The target is the HPr domain of DhaM, the phosphoryl donor subunit of the PEP-dependent dihydroxyacetone kinase of Escherichia coli. The site is a mostly helical face with adjoining loops, and the binder is a 118-residue nanobody.

Target sequence: ARSLAVVIKNRNGLHVRPASRLVYTLSTFNADMLLEKNGKCVTPESINQIALLQVRYNDTLRLIAKGPEAEEALIAFRQLAEDNFGET

Starting nanobody: QWQLVESGGGLVQAGGSLRLSCTASGFTLSSYYTGWYRQTAGNEREWVAFINIFGDIAYADSVKGRFTISRDNAKNTVYLQMNSLKPEDTAVYYCATRDAYDKSVESWGQGTPVTVSS

Backbone model:
């Protein structure tokens, strides 16, 4: 498995809009994935799962990926985070 | 029948530019993830870039800053503008679509060859 961490710069954290962009983007890759914050892991299968992490401004969020498109998912995750998950 | 057709490939010298097109027929391209991929002989296909239904875009690190993906919904076409081409970019380029809700739904074009000479 491979992983990559980003620092979240959305002022209101990963609320519904940025969370939905993240769920959608990750769902298109053929890989098994977990999101992790401070040791707590969820699957990125829904906005409700991401909400359990309570991701806020300046939190570190890690994507863990395994499978044929794991590396692609990590690159997309980083680039989406750099674009504040579509809130720029 | 749902089809994807790539075009715009060719022979170009290093440092040059090409614009690839991926035009869909039989379905609306903007309703799906669209990715560009490339393949050299004897190797697995390598992801290059994508654009999704929200307009989110990402690039492989090897092409970021040189390639630009875009979509024209009126023409049902996704483009890949390739600038500052290198011999390492030589490959057959494919576009593909995927459905986020049913990952078994996937369409591929037949490819357009690109050769970058030194």
């Amino acid at each position: 498995a491979r992983s990559l961490a980003v620092v979240i710069k959305n002022r209101n954290g990963l609320h519904v809009r940025p969370a939905s962009r993240l769920v959608y983007t990750l769902s298109t890759f053929n890989a098994d994935m977990l999101l992790e914050k401070n040791g707590k892991c969820v699957t990125p299968e829904s906005i409700n799962q991401i909400a359990l992490l309570q991701v806020r401004y300046n939190d570190t969020l890690r994507l863990i990926a395994k499978g044929p498109e794991a590396e692609e998912a990590l690159i997309a995750f980083r680039q989406l985070a750099e674009d504040n998950f579509g809130e720029t | 029948q749902w089809q994807l057709v790539e075009s715009g490939g060719g022979l170009v010298q290093a440092g040059g530019s090409l614009r690839l097109s991926c035009t869909a027929s039989g379905f609306t391209l903007s309703s799906y993830y669209t990715g560009w991929y490339r393949q050299t002989a004897g190797n697995e296909r390598e992801w290059v870039a994508f654009i999704n239904i929200f307009g989110d875009i990402a690039y492989a690190d090897s092409v970021k800053g040189r390639f630009t993906i875009s979509r024209d919904n009126a023409k049902n076409t996704v483009y890949l503008q390739m600038n500052s081409l290198k011999p390492e970019d030589t490959a057959v380029y494919y576009c593909a679509t995927r459905d986020a809700y049913d990952k078994s739904v996937e369409s591929w074009g037949q490819g357009t060859p690109v050769t970058v000479s030194s």

All structures here are predictions, and the binding outcomes are computed from them rather than measured. Numbering is sequential along each chain and follows no antibody scheme. Each step makes substitutions in the running best, the nanobody ranked highest so far.

## Step 1: Positions 33 and 104

Binder Tyr33, in CDR1, rests against target Thr28, while Ser104 in CDR3 has no stable contact. Could Tyr33→Gln with Ser104→Gly cost the binder some of its grip?

Result: No, the predicted grip tightens slightly, and both substitutions are carried forward. Gln33 still meets target Thr28 and adds a hydrogen bond to it, while Gly104 makes no lasting contact. An amide may suit this polar partner, though neither substitution is tested alone.

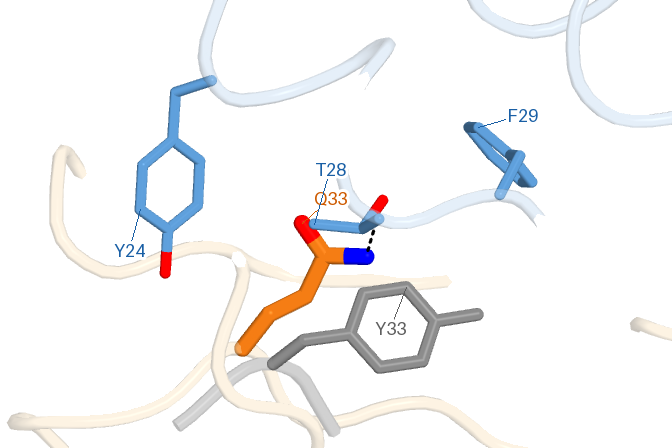
Tyr33→Gln, with the old side chain in gray, the new one in orange, and target Tyr24, Thr28 and Phe29 in blue. Each close-up shows one of several predicted models, with close polar atoms joined by dashes; some don't hold up in repeat predictions, and the text doesn't count them.

## Step 2: Positions 57, 58, 99 and 101

In CDR2, Ile57 grazes target Leu80 and Ala58 sits against target Ala76 and Gln79. In CDR3, Asp99 has no stable contact and Tyr101 leans on target Tyr24. Might a variant with Ile57→Thr, Ala58→Phe, Asp99→Arg and Tyr101→Phe bind more poorly?

Result: Yes, poorer binding is expected. Binder Phe58 additionally reaches target Thr25 and Leu80, and binder Phe101 moves to target Val23, Ser27 and Glu45. Binder Phe50 and Asn52 lose target Thr25, suggesting that the ring at 58 crowds its neighbours.

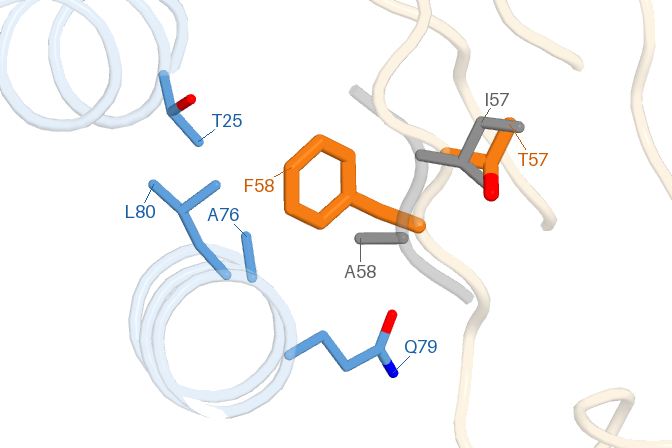
Ala58→Phe and Ile57→Thr beside target Thr25, Ala76, Gln79 and Leu80.

## Step 3: Positions 58 and 100–102

Binder Ala58 meets target Ala76 and Gln79. In CDR3, Ala100 and Tyr101 touch target Tyr24, and Asp102 has no regular partner. Which direction does binding move with Ala58→Phe, Ala100→Pro, Tyr101→Phe and Asp102→Ser?

Result: Downward, in the prediction. Binder Phe58 again spreads onto target Thr25 and Leu80, while binder Phe50 loses target Thr25 and Ala76. The new Phe101 finds no steady contact. Crowding is plausible, but the four effects cannot be separated.

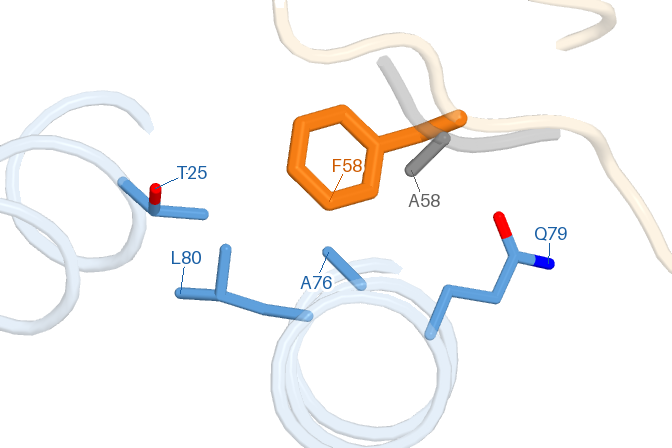
Ala58→Phe with target Thr25, Ala76, Gln79 and Leu80.

## Step 4: Positions 56, 57, 59 and 98

In CDR2, Asp56 forms a salt bridge with target Arg21, Ile57 brushes target Leu80, and Tyr59 hydrogen-bonds through its backbone to target Gln79. Arg98 in CDR3 pairs with target Glu69 and bonds to the backbone of target Thr28. What is the verdict on Asp56→Glu, Ile57→Trp, Tyr59→Gln and Arg98→Thr?

Result: Strongly detrimental to predicted binding. The nanobody's placement is too uncertain to read contacts from. Threonine cannot replace arginine's salt bridge, which may be part of the cost.

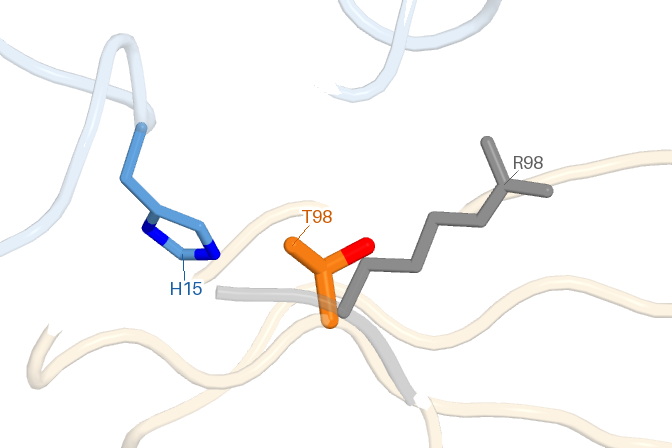
Arg98→Thr near target His15, with the old binder laid onto the new pose.

## Step 5: Position 100

Binder Ala100 lies against target Tyr24. Does Ala100→Pro on its own favour binding or disfavour it?

Result: It disfavours binding, as modelled. Pro100 keeps target Tyr24 and gains a backbone hydrogen bond to target Ser27, while binder Lys103 loses its bond to that serine. Proline restricts the backbone, which may be awkward in this particular loop sequence.

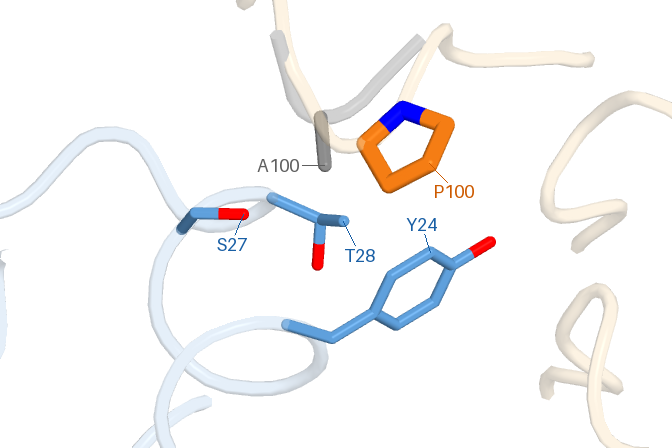
Ala100→Pro beside target Tyr24, Ser27 and Thr28.

## Step 6: Positions 100 and 102

Binder Ala100 touches target Tyr24, and binder Asp102 holds no steady contact. Could Ala100→Pro with Asp102→Arg loosen the binder's grip?

Result: Yes, the predicted grip loosens slightly. Pro100 rests on target Tyr24 and Thr28, and the new Arg102 has no stable partner. The loss is smaller than with proline alone, so arginine may help indirectly, perhaps through the loop's charge.

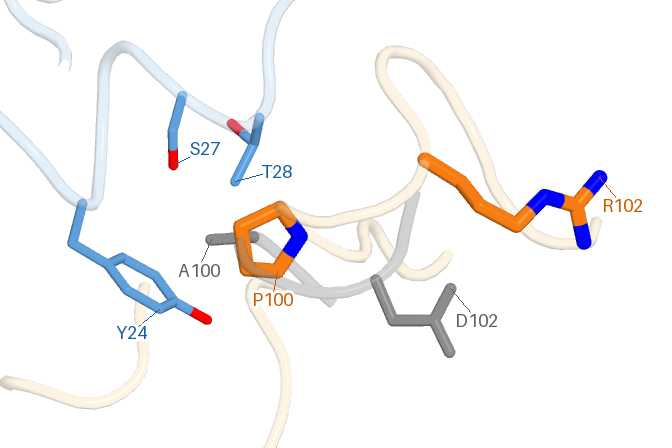
Ala100→Pro and Asp102→Arg with target Tyr24, Ser27 and Thr28.

## Step 7: Position 53

Ile53 in CDR2 presses against target Tyr24. Might the Ile53→Met variant be expected to bind more poorly?

Result: Yes, weaker binding is predicted. Met53 keeps the same partner, while binder Arg98 loses its hydrogen bond to target Thr28. Flexible methionine may cost more to hold in place than branched isoleucine, though the local contacts do not explain the drop.

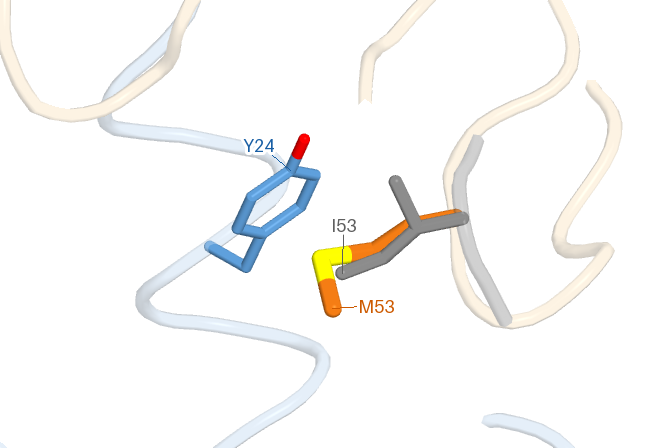
Ile53→Met beside target Tyr24.

## Step 8: Positions 58 and 100

Binder Ala58 contacts target Ala76 and Gln79, and binder Ala100 contacts target Tyr24. Which way does binding move with Ala58→Val and Ala100→Tyr?

Result: Downward, as computed. Val58 keeps alanine's partners, and Tyr100 extends to target Val23 and Ser27, but binder Phe50 loses target Ala76. Extra bulk at either position may disturb the fit even as it covers more surface.

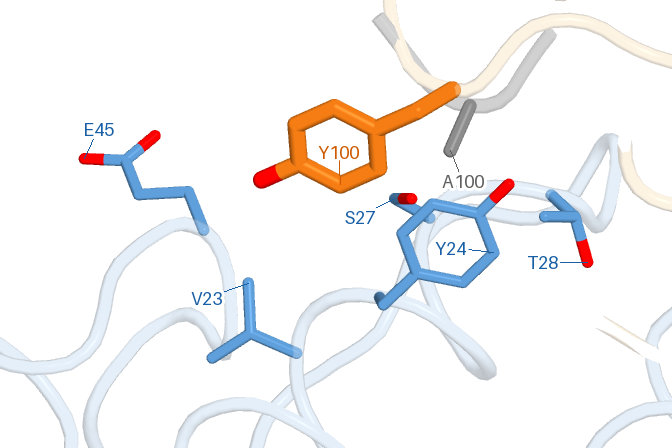
Ala100→Tyr with target Val23, Tyr24, Ser27, Thr28 and Glu45.

## Step 9: Positions 52, 58, 59 and 100

Asn52 in CDR2 hydrogen-bonds to target Thr25 and, like binder Ala100, touches target Tyr24. Binder Ala58 and Tyr59 both meet target Gln79. What is the verdict on Asn52→Ile, Ala58→Trp, Tyr59→His and Ala100→Asn?

Result: Highly detrimental in the prediction, with no reliable binding arrangement. Tryptophan may be too large for the space alanine fills, but the blame cannot be assigned to one substitution.

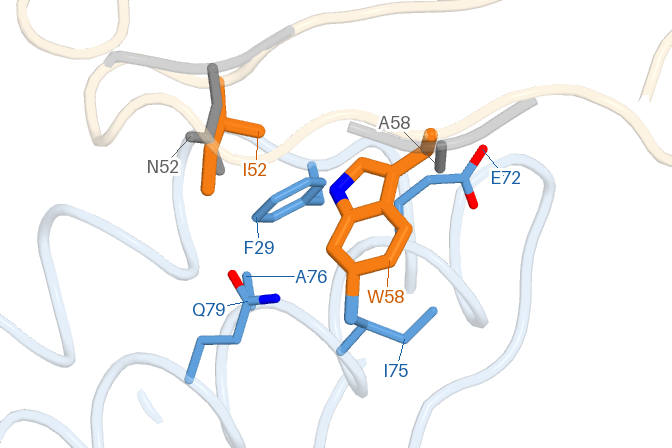
Ala58→Trp and Asn52→Ile with target Phe29, Glu72, Ile75, Ala76 and Gln79, the old binder overlaid on the new pose.

## Step 10: Positions 99–102

In CDR3, Ala100 and Tyr101 lie against target Tyr24, while the binder's flanking aspartates have no steady contacts. Do Asp99→Arg, Ala100→Pro, Tyr101→Phe and Asp102→Arg together favour binding or disfavour it?

Result: They favour predicted binding, and all four enter the running best. Pro100 stays on target Tyr24. Binder Phe101 settles against target Val23 and Ser27, with backbone hydrogen bonds to the serine, and both arginines skim target Ser27 and Thr28.

This variant differs from step 6 only by Arg99 and Phe101, so that pair helps in this setting, although it also appears in the losing variant of step 2. The loop's residues probably work together to position its backbone.

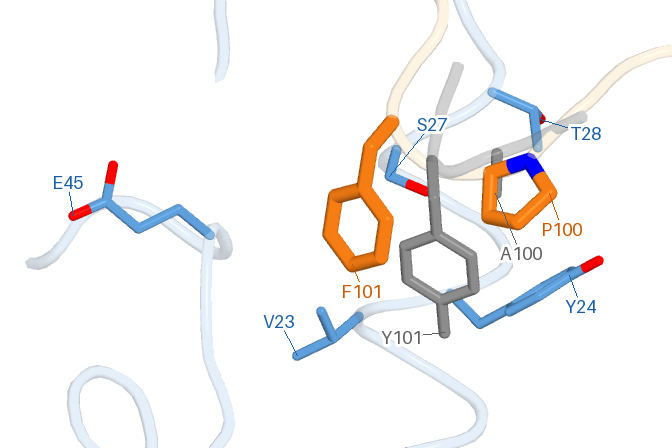
Tyr101→Phe and Ala100→Pro beside target Val23, Tyr24, Ser27, Thr28 and Glu45.

## Step 11: Positions 54, 100, 101 and 103

Phe54 in CDR2 rests on target Arg21 and Tyr24. Binder Pro100 and Phe101 between them cover target Val23, Tyr24 and Ser27. Binder Lys103 now lies along target Phe29 to Ala31 and forms a salt bridge with target Asp32. Could Phe54→Thr, Pro100→Tyr, Phe101→Ser and Lys103→Gln cost the binder some grip?

Result: Yes, the predicted grip loosens greatly, and no dependable pose emerges. Likely contributors are the reduced nonpolar surface at 54 and 101 and the missing charge at 103.

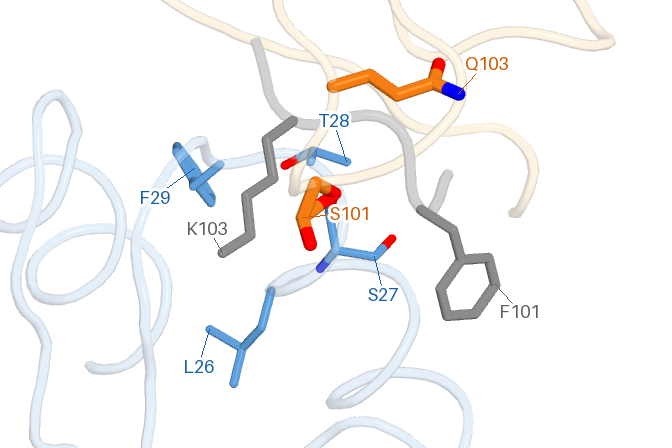
Phe101→Ser and Lys103→Gln near target Leu26, Ser27, Thr28 and Phe29, with the old binder superimposed on the new pose.

## Step 12: Positions 33 and 101

Binder Gln33 hydrogen-bonds to target Thr28, and binder Phe101 sits on target Val23 and Ser27. Might a variant with Gln33→Arg and Phe101→Lys bind more poorly?

Result: Yes, far poorer binding is expected. The complex is too uncertain to supply new contacts. Long, charged side chains may fit badly where a neutral amide and a nonpolar ring meet the target.

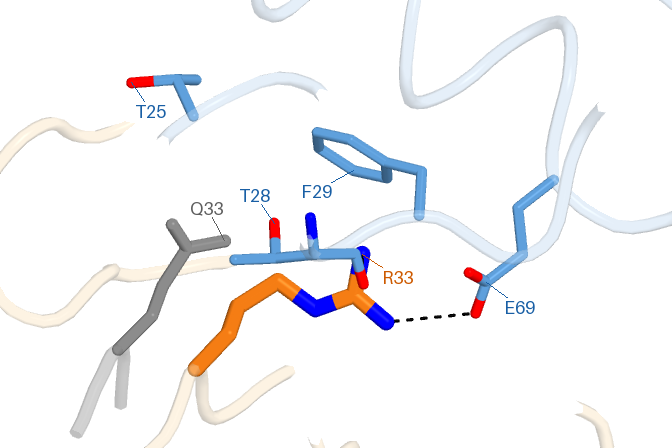
Gln33→Arg with target Thr25, Thr28, Phe29 and Glu69.

## Step 13: Positions 53 and 56

Binder Ile53 touches target Tyr24. Binder Asp56 pairs with target Arg21 and contacts target Leu80, but also lies near the like charge of target Asp83. Which direction does binding move with Ile53→Leu and Asp56→Trp?

Result: Sharply downward in the prediction, leaving the pose unresolved. Tryptophan would remove any charge repulsion, but it also gives up the salt bridge and adds bulk, which may cost more. Leucine's share is unknown.

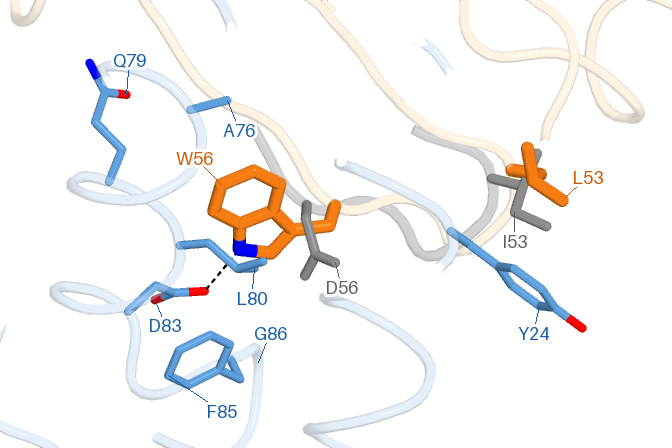
Asp56→Trp and Ile53→Leu with target Tyr24, Ala76, Gln79, Leu80 and Asp83.

## Step 14: Position 54

The ring of binder Phe54 lies against target Arg21 and Tyr24. What is the verdict on Phe54→Leu?

Result: Beneficial, as predicted, and Leu54 joins the running best. It keeps both partners, and binder Phe101 now reaches target Tyr24 too. A smaller nonpolar side chain may let the loops settle more comfortably around that tyrosine. Binder Phe50 and Asn52 lose target Thr25, so those contacts appear dispensable here.

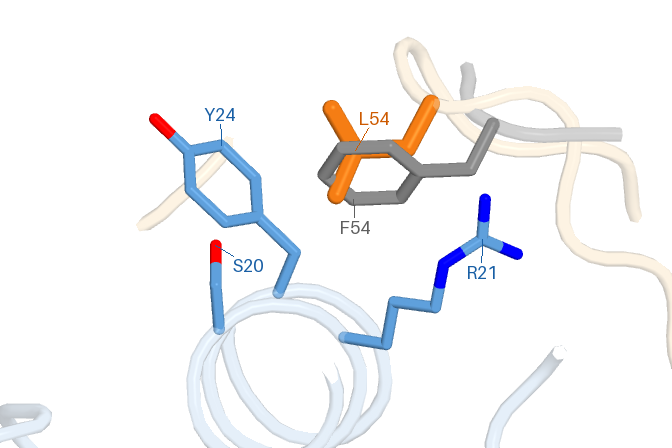
Phe54→Leu beside target Ser20, Arg21 and Tyr24.

## Step 15: Positions 33, 58, 98 and 106

Binder Gln33 and Arg98 hold target Thr28, the arginine also pairing with target Glu69. Binder Ala58 touches target Ala76, and Glu106 in CDR3 has no stable contact. Do Gln33→Asp, Ala58→Phe, Arg98→Lys and Glu106→Asp favour binding or disfavour it?

Result: They strongly disfavour modelled binding. Yet Lys98 preserves arginine's contacts, and Asp33 hydrogen-bonds to target Tyr24 and Thr28. Binder Phe58 reaches target Thr25 and Leu80, while binder Phe50 leaves target Phe29 and Ala76. Crowding is again a candidate, though the contacts hardly explain so large a loss.

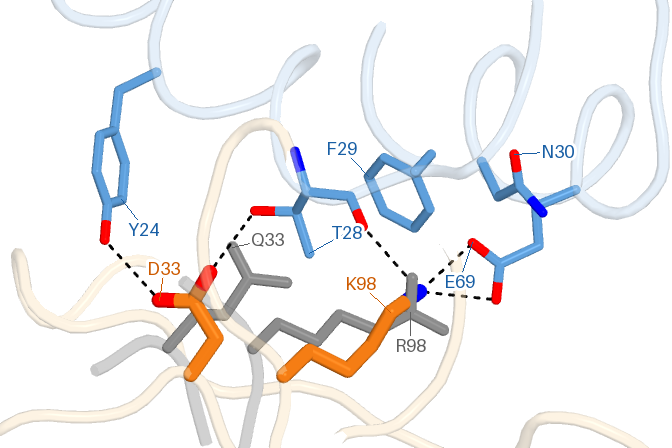
Arg98→Lys and Gln33→Asp with target Tyr24, Thr28, Phe29, Asn30 and Glu69.

## Step 16: Positions 54, 58, 101 and 102

In CDR2, Leu54 meets target Arg21 and Tyr24, and Ala58 meets target Ala76. In CDR3, Phe101 covers target Val23, Tyr24 and Ser27, while Arg102 only grazes the surface. Could Leu54→Gly, Ala58→Tyr, Phe101→Tyr and Arg102→Gln weaken the grip?

Result: Yes, the computed grip is far weaker, and the binder cannot be placed with confidence. Removing the side chain at 54 while enlarging the one at 58 may leave a gap in one place and a clash in another.

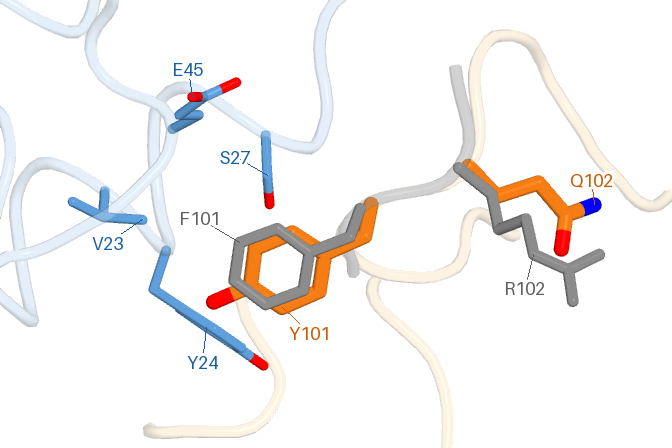
Phe101→Tyr and Arg102→Gln with target Val23, Tyr24, Ser27 and Glu45.

## Step 17: Position 59

Binder Tyr59 uses its backbone to hydrogen-bond with target Gln79. Might the Tyr59→Asn variant bind more poorly?

Result: Yes, poorer binding is expected, although that bond survives. Binder Lys64 gains a salt bridge with target Glu82, and binder Gly104 loses a backbone bond to target Thr28. The local contact offers no explanation, but the tyrosine ring may support the nanobody's own structure.

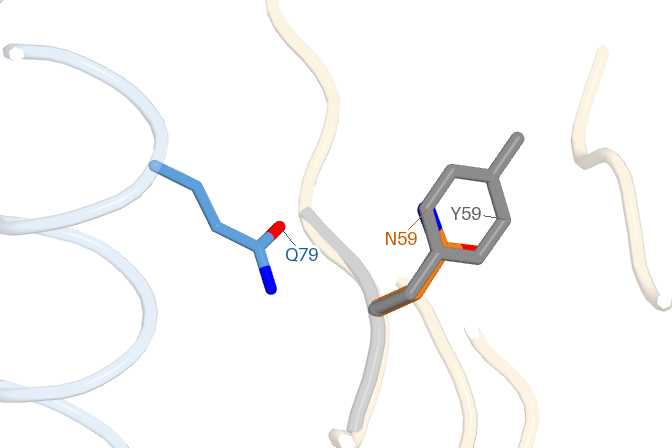
Tyr59→Asn beside target Gln79.

## Step 18: Positions 53 and 104

Binder Ile53 rests on target Tyr24, and binder Gly104 shares a backbone hydrogen bond with target Thr28. Which direction does binding move with Ile53→Val and Gly104→Arg?

Result: Predicted binding stays about flat, and the running best is unchanged. Val53 keeps target Tyr24, while the new Arg104 has no steady contact. Valine's similar branching may preserve the fit, although opposing effects could also cancel.

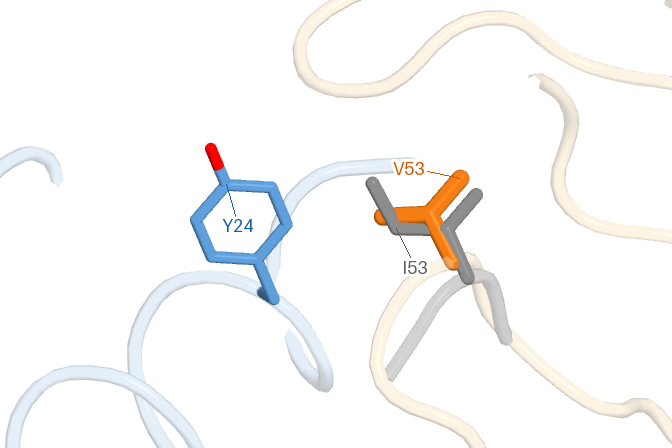
Ile53→Val beside target Tyr24.

## What the target wants

The overall best is the step 14 design, predicted to bind far better than the start. It carries Tyr33→Gln, Phe54→Leu, Asp99→Arg, Ala100→Pro, Tyr101→Phe, Asp102→Arg and Ser104→Gly.

Its sequence: QWQLVESGGGLVQAGGSLRLSCTASGFTLSSYQTGWYRQTAGNEREWVAFINILGDIAYADSVKGRFTISRDNAKNTVYLQMNSLKPEDTAVYYCATRRPFRKGVESWGQGTPVTVSS

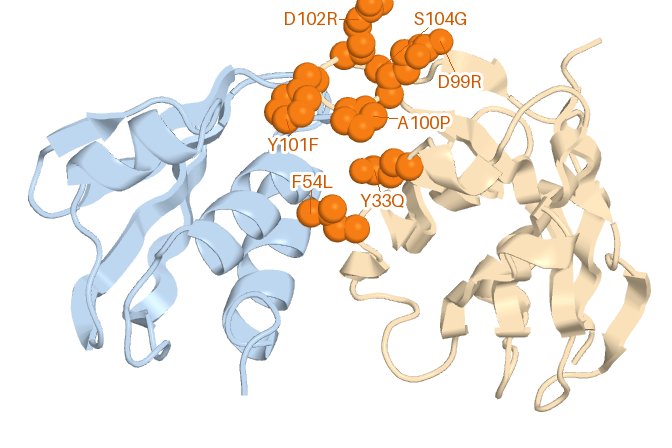
The whole final complex, with the target in pale blue, the binder in pale orange and side chains that differ from the start as orange spheres.

The predictions favour nonpolar side chains around target Tyr24: binder Ile53, Leu54, Pro100 and Phe101. Leucine outranks phenylalanine at 54, while proline at 100 is favoured only as part of the combined change at 99–102. Polar contacts line the adjoining stretch, where the backbone of binder Phe101 bonds to target Ser27, and binder Gln33, Arg98 and Gly104 bond to target Thr28.

The best model also matches charges, pairing binder Asp56, Asp61, Arg98 and Lys103 with target Arg21, Arg78, Glu69 and Asp32, respectively. Binder Trp47 covers target Glu72 and Ile75, and binder Phe50 covers target Phe29 and Ala76, though neither aromatic residue is varied.

The predictions argue against methionine at binder position 53 and asparagine at 59. With less certainty, since these changes come only in groups, they also discourage removing the salt bridges, putting serine or lysine at 101, and using anything larger than alanine at 58.